# A nanobody against a RelE/ParE family toxin

The target is a type II toxin-antitoxin system RelE/ParE family toxin from the Bacteroidota/Chlorobiota group.

Target sequence: MEYYQEAWDFLMRVDEKTRAKIADNITKASCTLDPKLLKKLTGEVWEFRTLYNSKQYRMLAFWDKRDKEQTLVIATHGFVKKVGKVPQKEIDKTTNIMKEYFNNKK

Starting nanobody, numbered sequentially along its chain: QVQLVESGGGLVQAGGSLRLSCAASGSISGILTVGWYRQAPGKQRELVAVIINRRFTGYADSVEGRSTISSDNAKNTVYLQLSSLKPEDTAVYYCNAVKEEGSGPDSLEDYWGQGTQVTVSS

A model of the two together, with the target as the first chain:
Amino acid sequence: MEYYQEAWDFLMRVDEKTRAKIADNITKASCTLDPKLLKKLTGEVWEFRTLYNSKQYRMLAFWDKRDKEQTLVIATHGFVKKVGKVPQKEIDKTTNIMKEYFNNKK
Amino acid sequence: QVQLVESGGGLVQAGGSLRLSCAASGSISGILTVGWYRQAPGKQRELVAVIINRRFTGYADSVEGRSTISSDNAKNTVYLQLSSLKPEDTAVYYCNAVKEEGSGPDSLEDYWGQGTQVTVSS
Repeated sequence: MEYYQEAWDFLMRVDEKTRAKIADNITKASCTLDPKLLKKLTGEVWEFRTLYNSKQYRMLAFWDKRDKEQTLVIATHGFVKKVGKVPQKEIDKTTNIMKEYFNNKK
Repeated sequence: QVQLVESGGGLVQAGGSLRLSCAASGSISGILTVGWYRQAPGKQRELVAVIINRRFTGYADSVEGRSTISSDNAKNTVYLQLSSLKPEDTAVYYCNAVKEEGSGPDSLEDYWGQGTQVTVSS
């Protein structure tokens, strides 16, 4: 599990219980594939889902499966979702970060 | 029940260093995060540093570059190394642990130590 700086900044802004809940749900989602915790949005973009204190937290991510012995999950950024769909701008942000990530040869 | 005991505070000259320790005991299985907070007189408590899943570390802007949080899992102890200390770092420093109690969706509990005083003189 790896976090881009913006994903870290989001985690640092929330309170300690919210931070722990998001982190715990990400861990559980990696093990259980529970659609309440992890959902594919489009293409290669995934969302980690946390409902806590009546707020819907989202952490967007993609997967690096190039090492067949270790799949890596890359969190790009987080936000509090309003009613309705995840805004396309958030999906596009993760897509662009993912493209840059895989364009790096190292 | 988790007990947290802070130590390592004291009086130090500006520019100096301290290492704070947070020893955890009791039912420590299921601790998800450990964080260091501080509160100066007349100010709100603020996050200083956090370690998540004994691996991922984050720092407040005010201490980034001059603090390090780490863990010794064999001793169930989390450390906060502070260097280049300034009078503005004077505060009571608190250790916090957030633990999953049970298996329900609302099963998080936080625990706090009693705090350790850090005083930085000019």

All structures and binding outcomes described here come from computation, and none has been measured.

## The aromatic patch and the charged edge

The model suggests that F56L leaves affinity about where it was. In the binder's CDR2, phenylalanine packs against target M1 and W8, while leucine keeps only W8. The ring appears dispensable, but the starting sequence remains the working design.

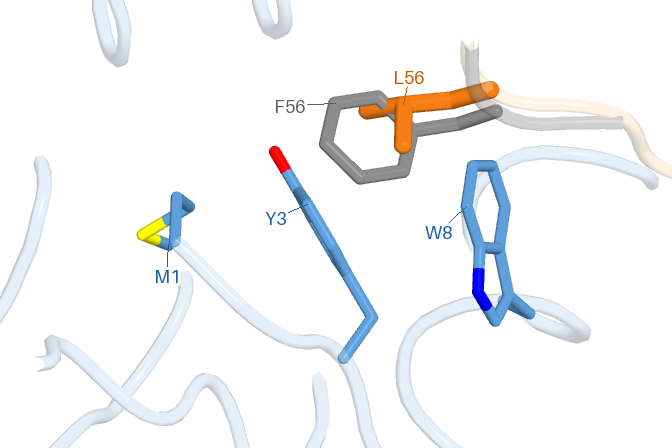
F56L beside target M1, Y3 and W8, with the old side chain gray, the new one orange and target residues blue. The close-ups each come from a single predicted structure, whose polar contacts are dashed; only those that persist from model to model count as bonds in the text.

If E100R is made, predicted binding is better. This CDR3 glutamate pairs with target K28 but lies near the like-charged D24. Arginine reverses both relationships, bridging to D24 while sitting near K28, so complementing D24 appears to matter more. Although binder F56 loses target M1, the variant becomes the working design.

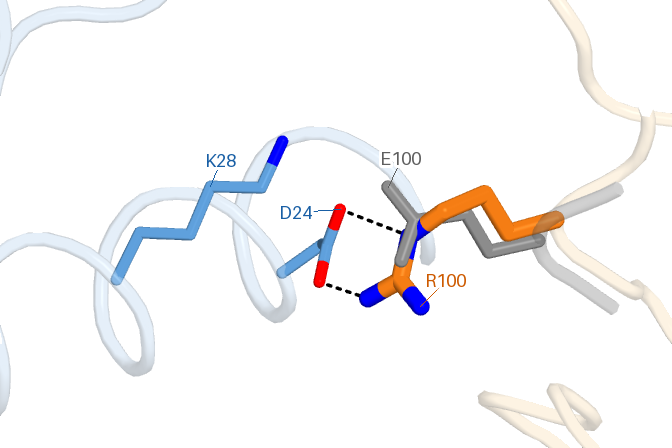
E100R with target D24 and K28.

## The helical face opposite CDR1 and CDR2

Carrying V50S/G58I, the binder is greatly impaired in predicted binding. Binder V50 packs against target M12 and R19, and G58 grazes target W8 and M12. The variant cannot be placed reliably, so either lost hydrophobic packing or added bulk could be responsible.

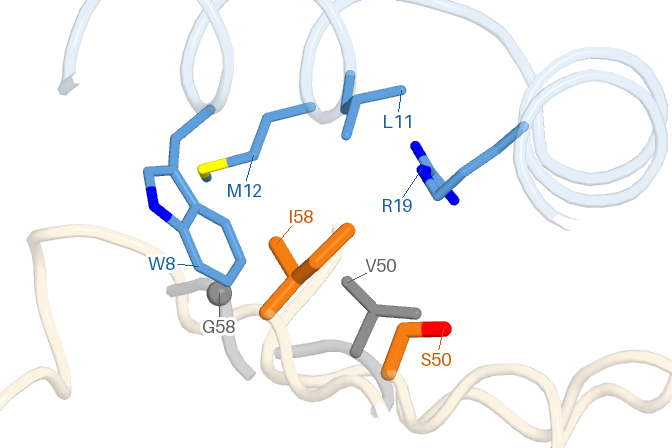
V50S/G58I with target W8, L11, M12 and R19.

The model suggests that T33I/Y59R lowers affinity. In CDR1, isoleucine adds target R19 to threonine's contact with A20, while position 59 still only brushes target M12. Elsewhere, binder I52 loses target R19 and binder F56 loses target W8, which may outweigh the gain.

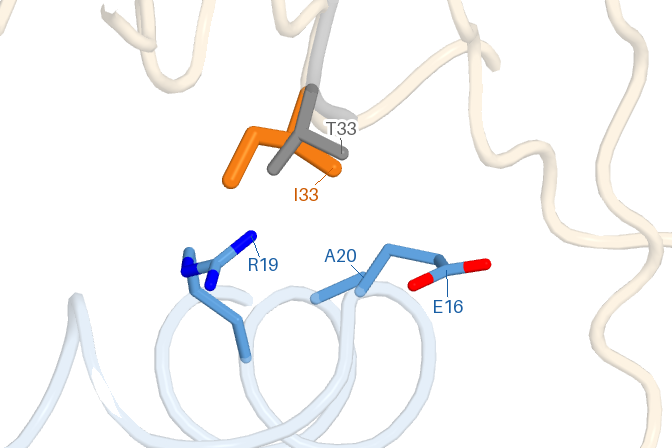
T33I with target E16, R19 and A20.

With G58L alone, binding is likely to be poorer. Leucine packs against target W8, L11 and M12, far more than glycine offers, but binder I52 loses its hold on W8. The added bulk seems to displace a more useful contact.

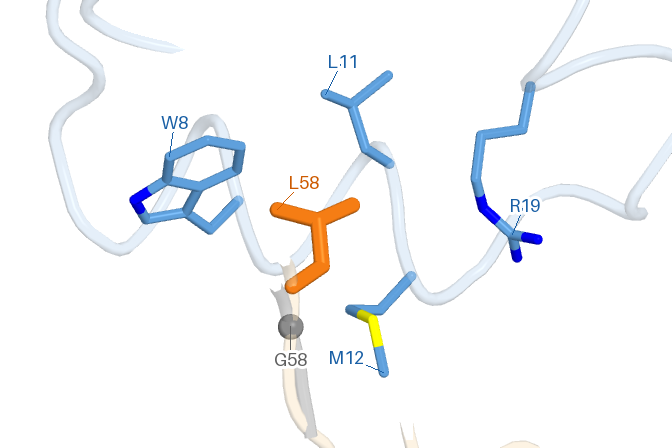
G58L with target W8, L11, M12 and R19.

## The lysine-rich surface and the central helix

T57P/D106S/L108T leaves the binder severely impaired in predicted binding. Position 57 stays marginal to target W8. In CDR3, D106 had rested on target Y52, and L108 on target K17, K21 and Y52; their smaller replacements make only glancing contacts. That lost packing is a plausible cause, though proline may also strain CDR2.

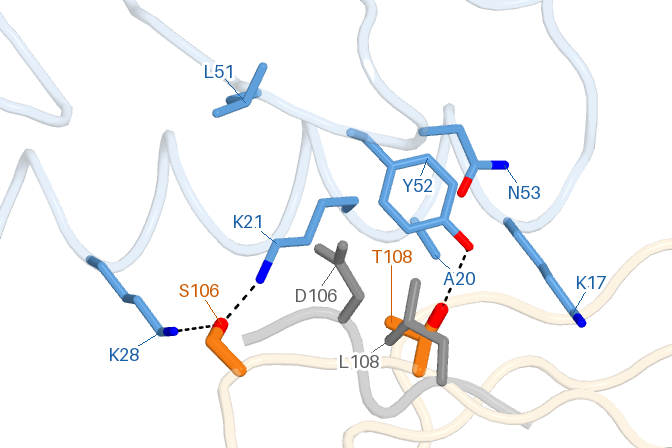
D106S/L108T with target K17, A20, K21, K28, L51, Y52 and N53.

The model suggests that T33R/I52L sharply lowers affinity. Binder T33 sits against target A20, and binder I52 against target W8 and R19. No dependable pose emerges for the variant. A long cation may fit badly so near target R19, but the two replacements are not separated.

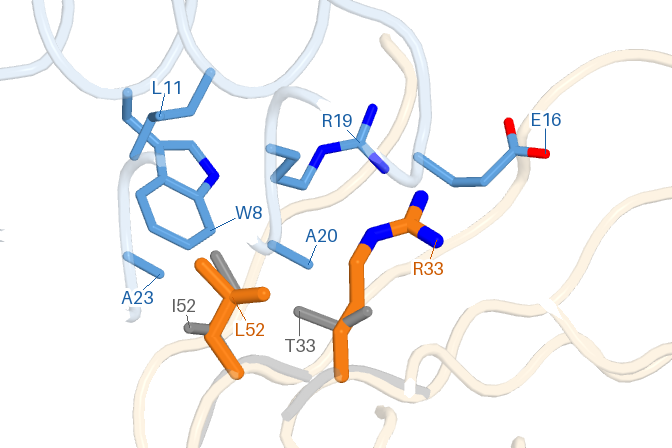
T33R/I52L laid onto the earlier design's pose, with target W8, L11, E16, R19, A20 and A23.

If I52L/F56L/D110R is made, binding is expected to be poorer. Both leucines keep their predecessors' partners: target W8 and R19 for position 52, Y3 and W8 for position 56. Arginine turns a repulsion with target E16 into a salt bridge, and binder L108 gains a backbone hydrogen bond to target K17. These favorable-looking contacts do not explain the decline.

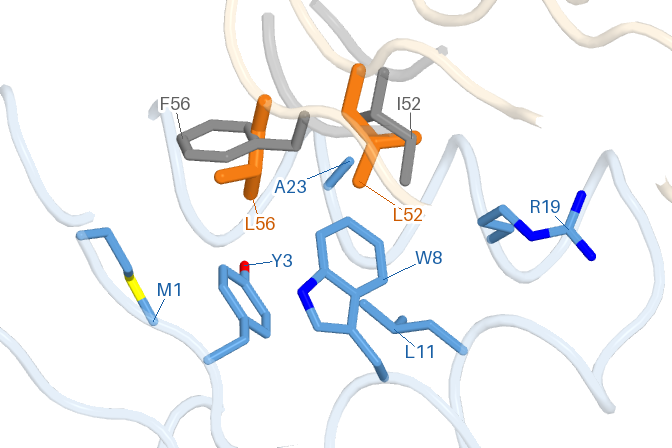
I52L/F56L with target M1, Y3, W8, L11, R19 and A23.

Carrying R100H/P105W/L108Q, the binder is heavily impaired in predicted binding, with no trustworthy pose. The replacements disturb three CDR3 contacts together: R100's salt bridge to target D24, P105's backbone hydrogen bond to target K21, and L108's packing. Their individual costs are unknown.

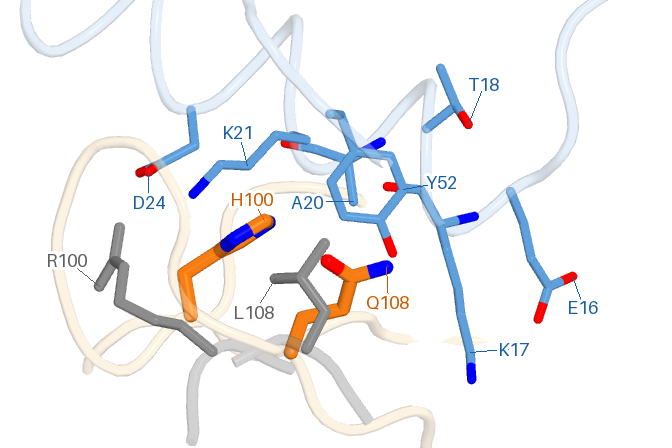
R100H/L108Q with target E16, K17, T18, A20, K21, D24 and Y52.

The model suggests that L32K/L108I reduces affinity. In CDR1, lysine forms a salt bridge with target D24 but gives up leucine's packing on A20. Isoleucine at 108 keeps target K17 and K21 but misses Y52. Another cation at D24, already paired with binder R100, may not repay those losses.

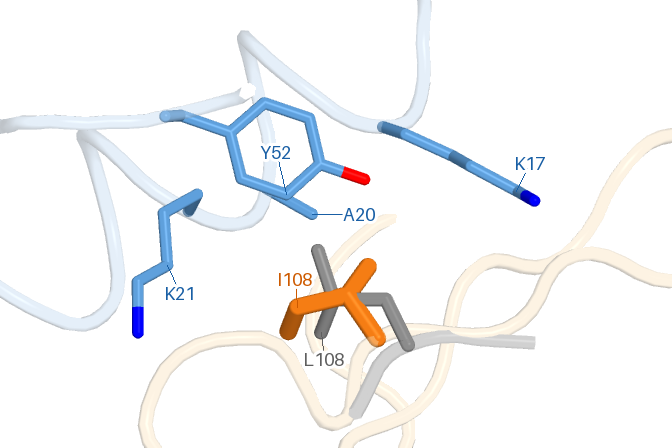
L108I with target K17, A20, K21 and Y52.

## The margins and the hydrophobic contacts

With T57V/E109D, binding is likely to be comparable, and the working design stays as it is. Before and after, position 57 only skims target W8 and position 109 only skims target K17, consistent with tolerance of conservative replacements at the margins.

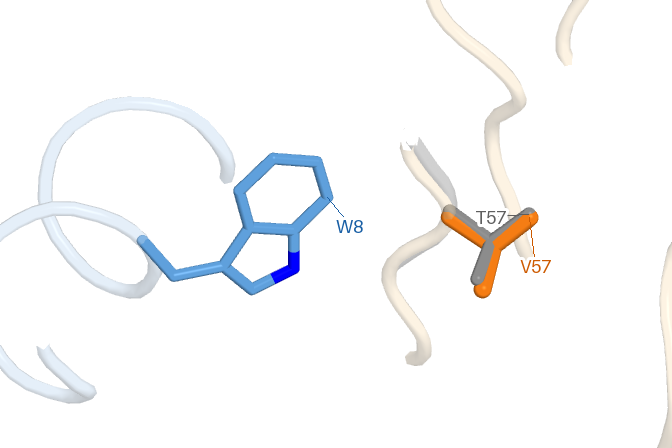
T57V with target W8.

L32M/G58R/L108E leaves the binder greatly impaired in predicted binding. It alters L32's packing on target A20 and D24, introduces bulk beside target W8 and M12, and puts a charge where L108 had packed. Without a credible pose, these effects cannot be told apart.

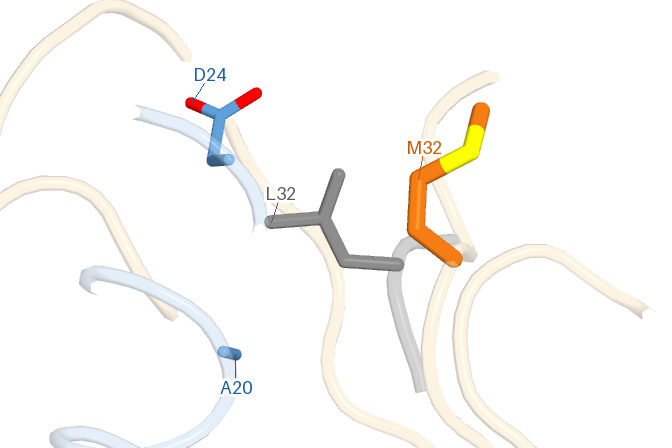
L32M laid onto the earlier design's pose, with target A20 and D24.

## The N-terminus and the charges around CDR3

The model suggests that F56N/D110S raises affinity. Asparagine keeps contact with target Y3 and W8 and adds a hydrogen bond to the M1 backbone. Serine replaces aspartate's repulsion of target E16 with a hydrogen bond, still packing on K17. Binder V50 also gains target W8, while binder I52 trades target R19 for A23. Either replacement could contribute, and both enter the working design.

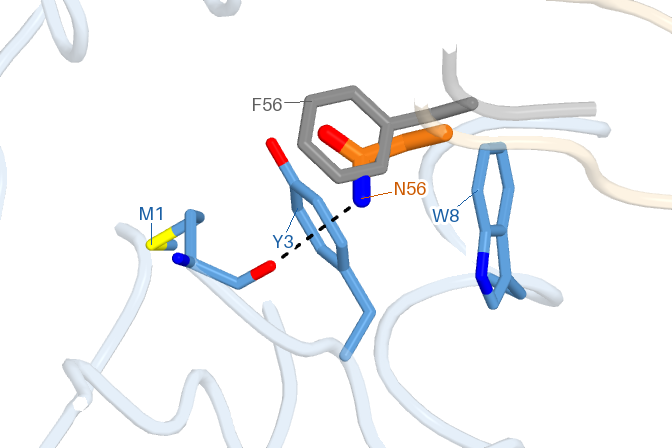
F56N with target M1, Y3 and W8.

If I31F/E101G/S107D is made, predicted binding is better. None of these positions touches the target consistently, before or after. However, binder T33 gains packing on target R19, and binder D106 gains a salt bridge to target K21. The benefit may be indirect, through loop shape, and all three replacements are carried forward.

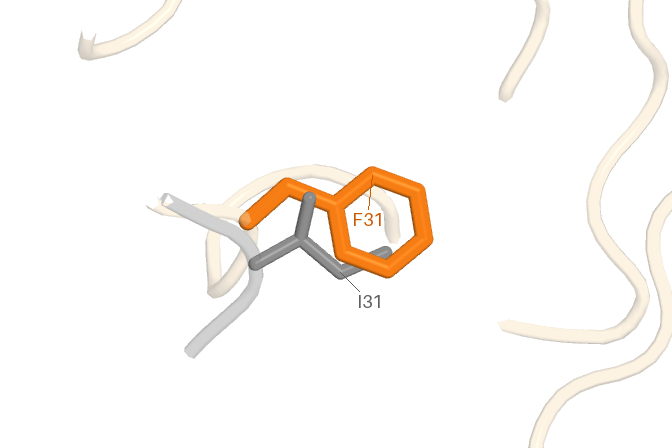
I31F, with no target residue close enough to be drawn.

Carrying N56D/G58I/P105D, the binder is impaired in predicted binding. D105 gains salt bridges to target K21 and K28, but D56 loses target Y3 and the hydrogen bond to M1, plausibly because aspartate lacks asparagine's donor. I58 packs on target W8, L11 and M12, while binder V50 and I52 lose W8 and binder T33 loses target R19. The losses appear to dominate.

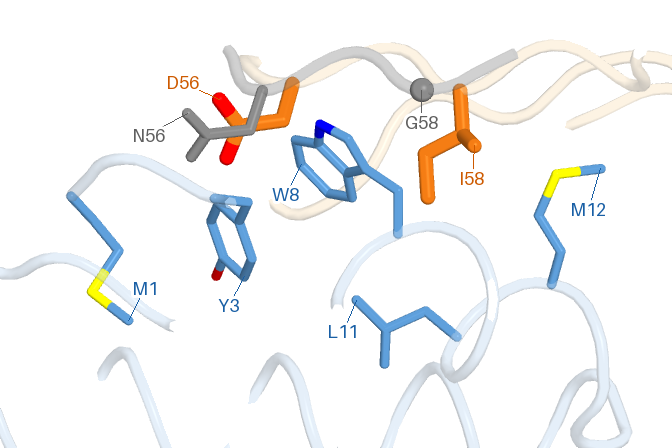
N56D/G58I with target M1, Y3, W8, L11 and M12.

The model suggests that R55G/S103P/D106E lowers affinity drastically. Binder R55 only grazed target M1, and S103 had no steady partner, but E106 keeps neither D106's salt bridge to target K21 nor its packing on Y52. The pose shifts, and binder V50, N56 and S110 also lose contacts. Altered loop geometry may be responsible.

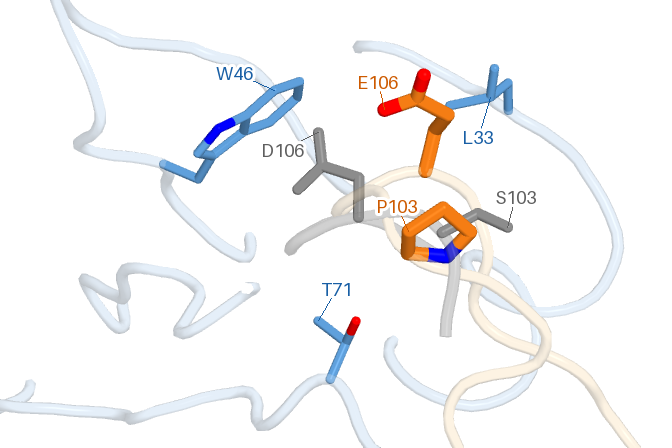
S103P/D106E with the old binder laid onto the new pose, and target L33, W46 and T71.

With S110R, binding is likely to be far poorer. Arginine exchanges serine's hydrogen bond to target E16 for a salt bridge, but brings positive charge close to target K17. Since aspartate here faced the mirror problem with E16, a small neutral side chain seems best suited to these adjacent opposite charges.

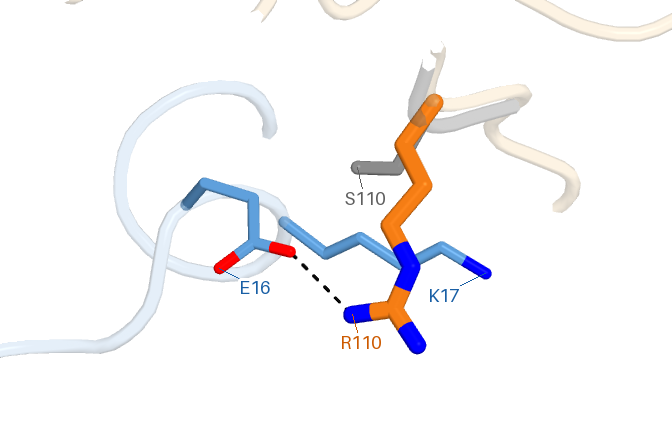
S110R with target E16 and K17.

## The CDR2 strand beside target W8 and M12

Carrying G58L, the updated working design is severely impaired in predicted binding. Leucine packs on target W8 and M12, and binder W112 gains target E16. Yet binder V50 and I52 lose W8, and binder T33 loses target R19. As before, bulk where glycine sat appears to disrupt neighboring packing.

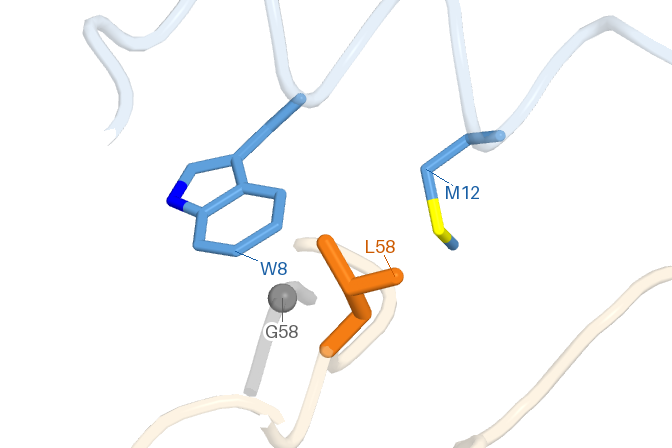
G58L with target W8 and M12.

The model suggests that Y59H leaves affinity essentially unchanged. Either ring only brushes target Q5 and M12, so little appears to be at stake, and the working design keeps tyrosine.

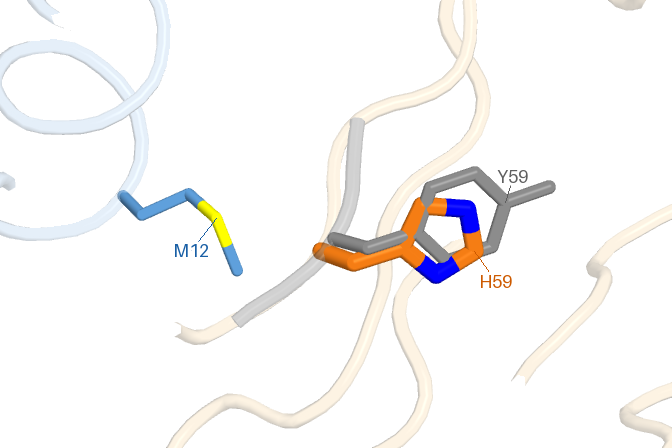
Y59H with target M12.

## The complete interface

The best design carries I31F/F56N/E100R/E101G/S107D/D110S. Its predicted binding is far better than that of the starting nanobody, and its interface is modelled with confidence.

Its sequence: QVQLVESGGGLVQAGGSLRLSCAASGSISGFLTVGWYRQAPGKQRELVAVIINRRNTGYADSVEGRSTISSDNAKNTVYLQLSSLKPEDTAVYYCNAVKRGGSGPDDLESYWGQGTQVTVSS

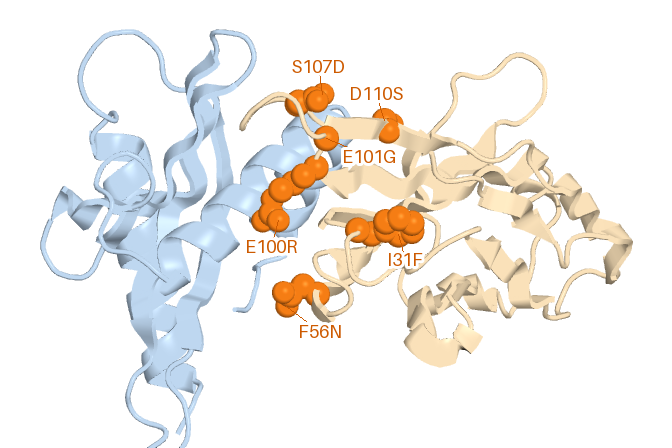
The whole final complex, with the target pale blue, the binder pale orange and side chains that differ from the start as orange spheres.

The predictions favor hydrophobic packing along the target's helical face: binder V50 and I52 on W8, L47 on M12, and L32, T33 and V98 around A20. Binder L108 spans target K17, K21 and Y52. Every variant replacing it fares worse, although each also changes other positions.

Around this packing, the model favors closely matched polar groups: arginine at binder position 100 for target D24, aspartate at 106 for target K21, a small neutral hydrogen-bonding residue at 110 for target E16 and K17, and asparagine at 56 for the target's M1 backbone. The gain from the last two is seen only jointly. Marginal binder positions 57, 59 and 109 accept conservative replacements.

The predictions disfavor bulk in place of binder G58 and arginine at 110. More generally, an extra salt bridge or hydrophobic contact tends not to help when it brings like charges together or costs the established packing on target W8.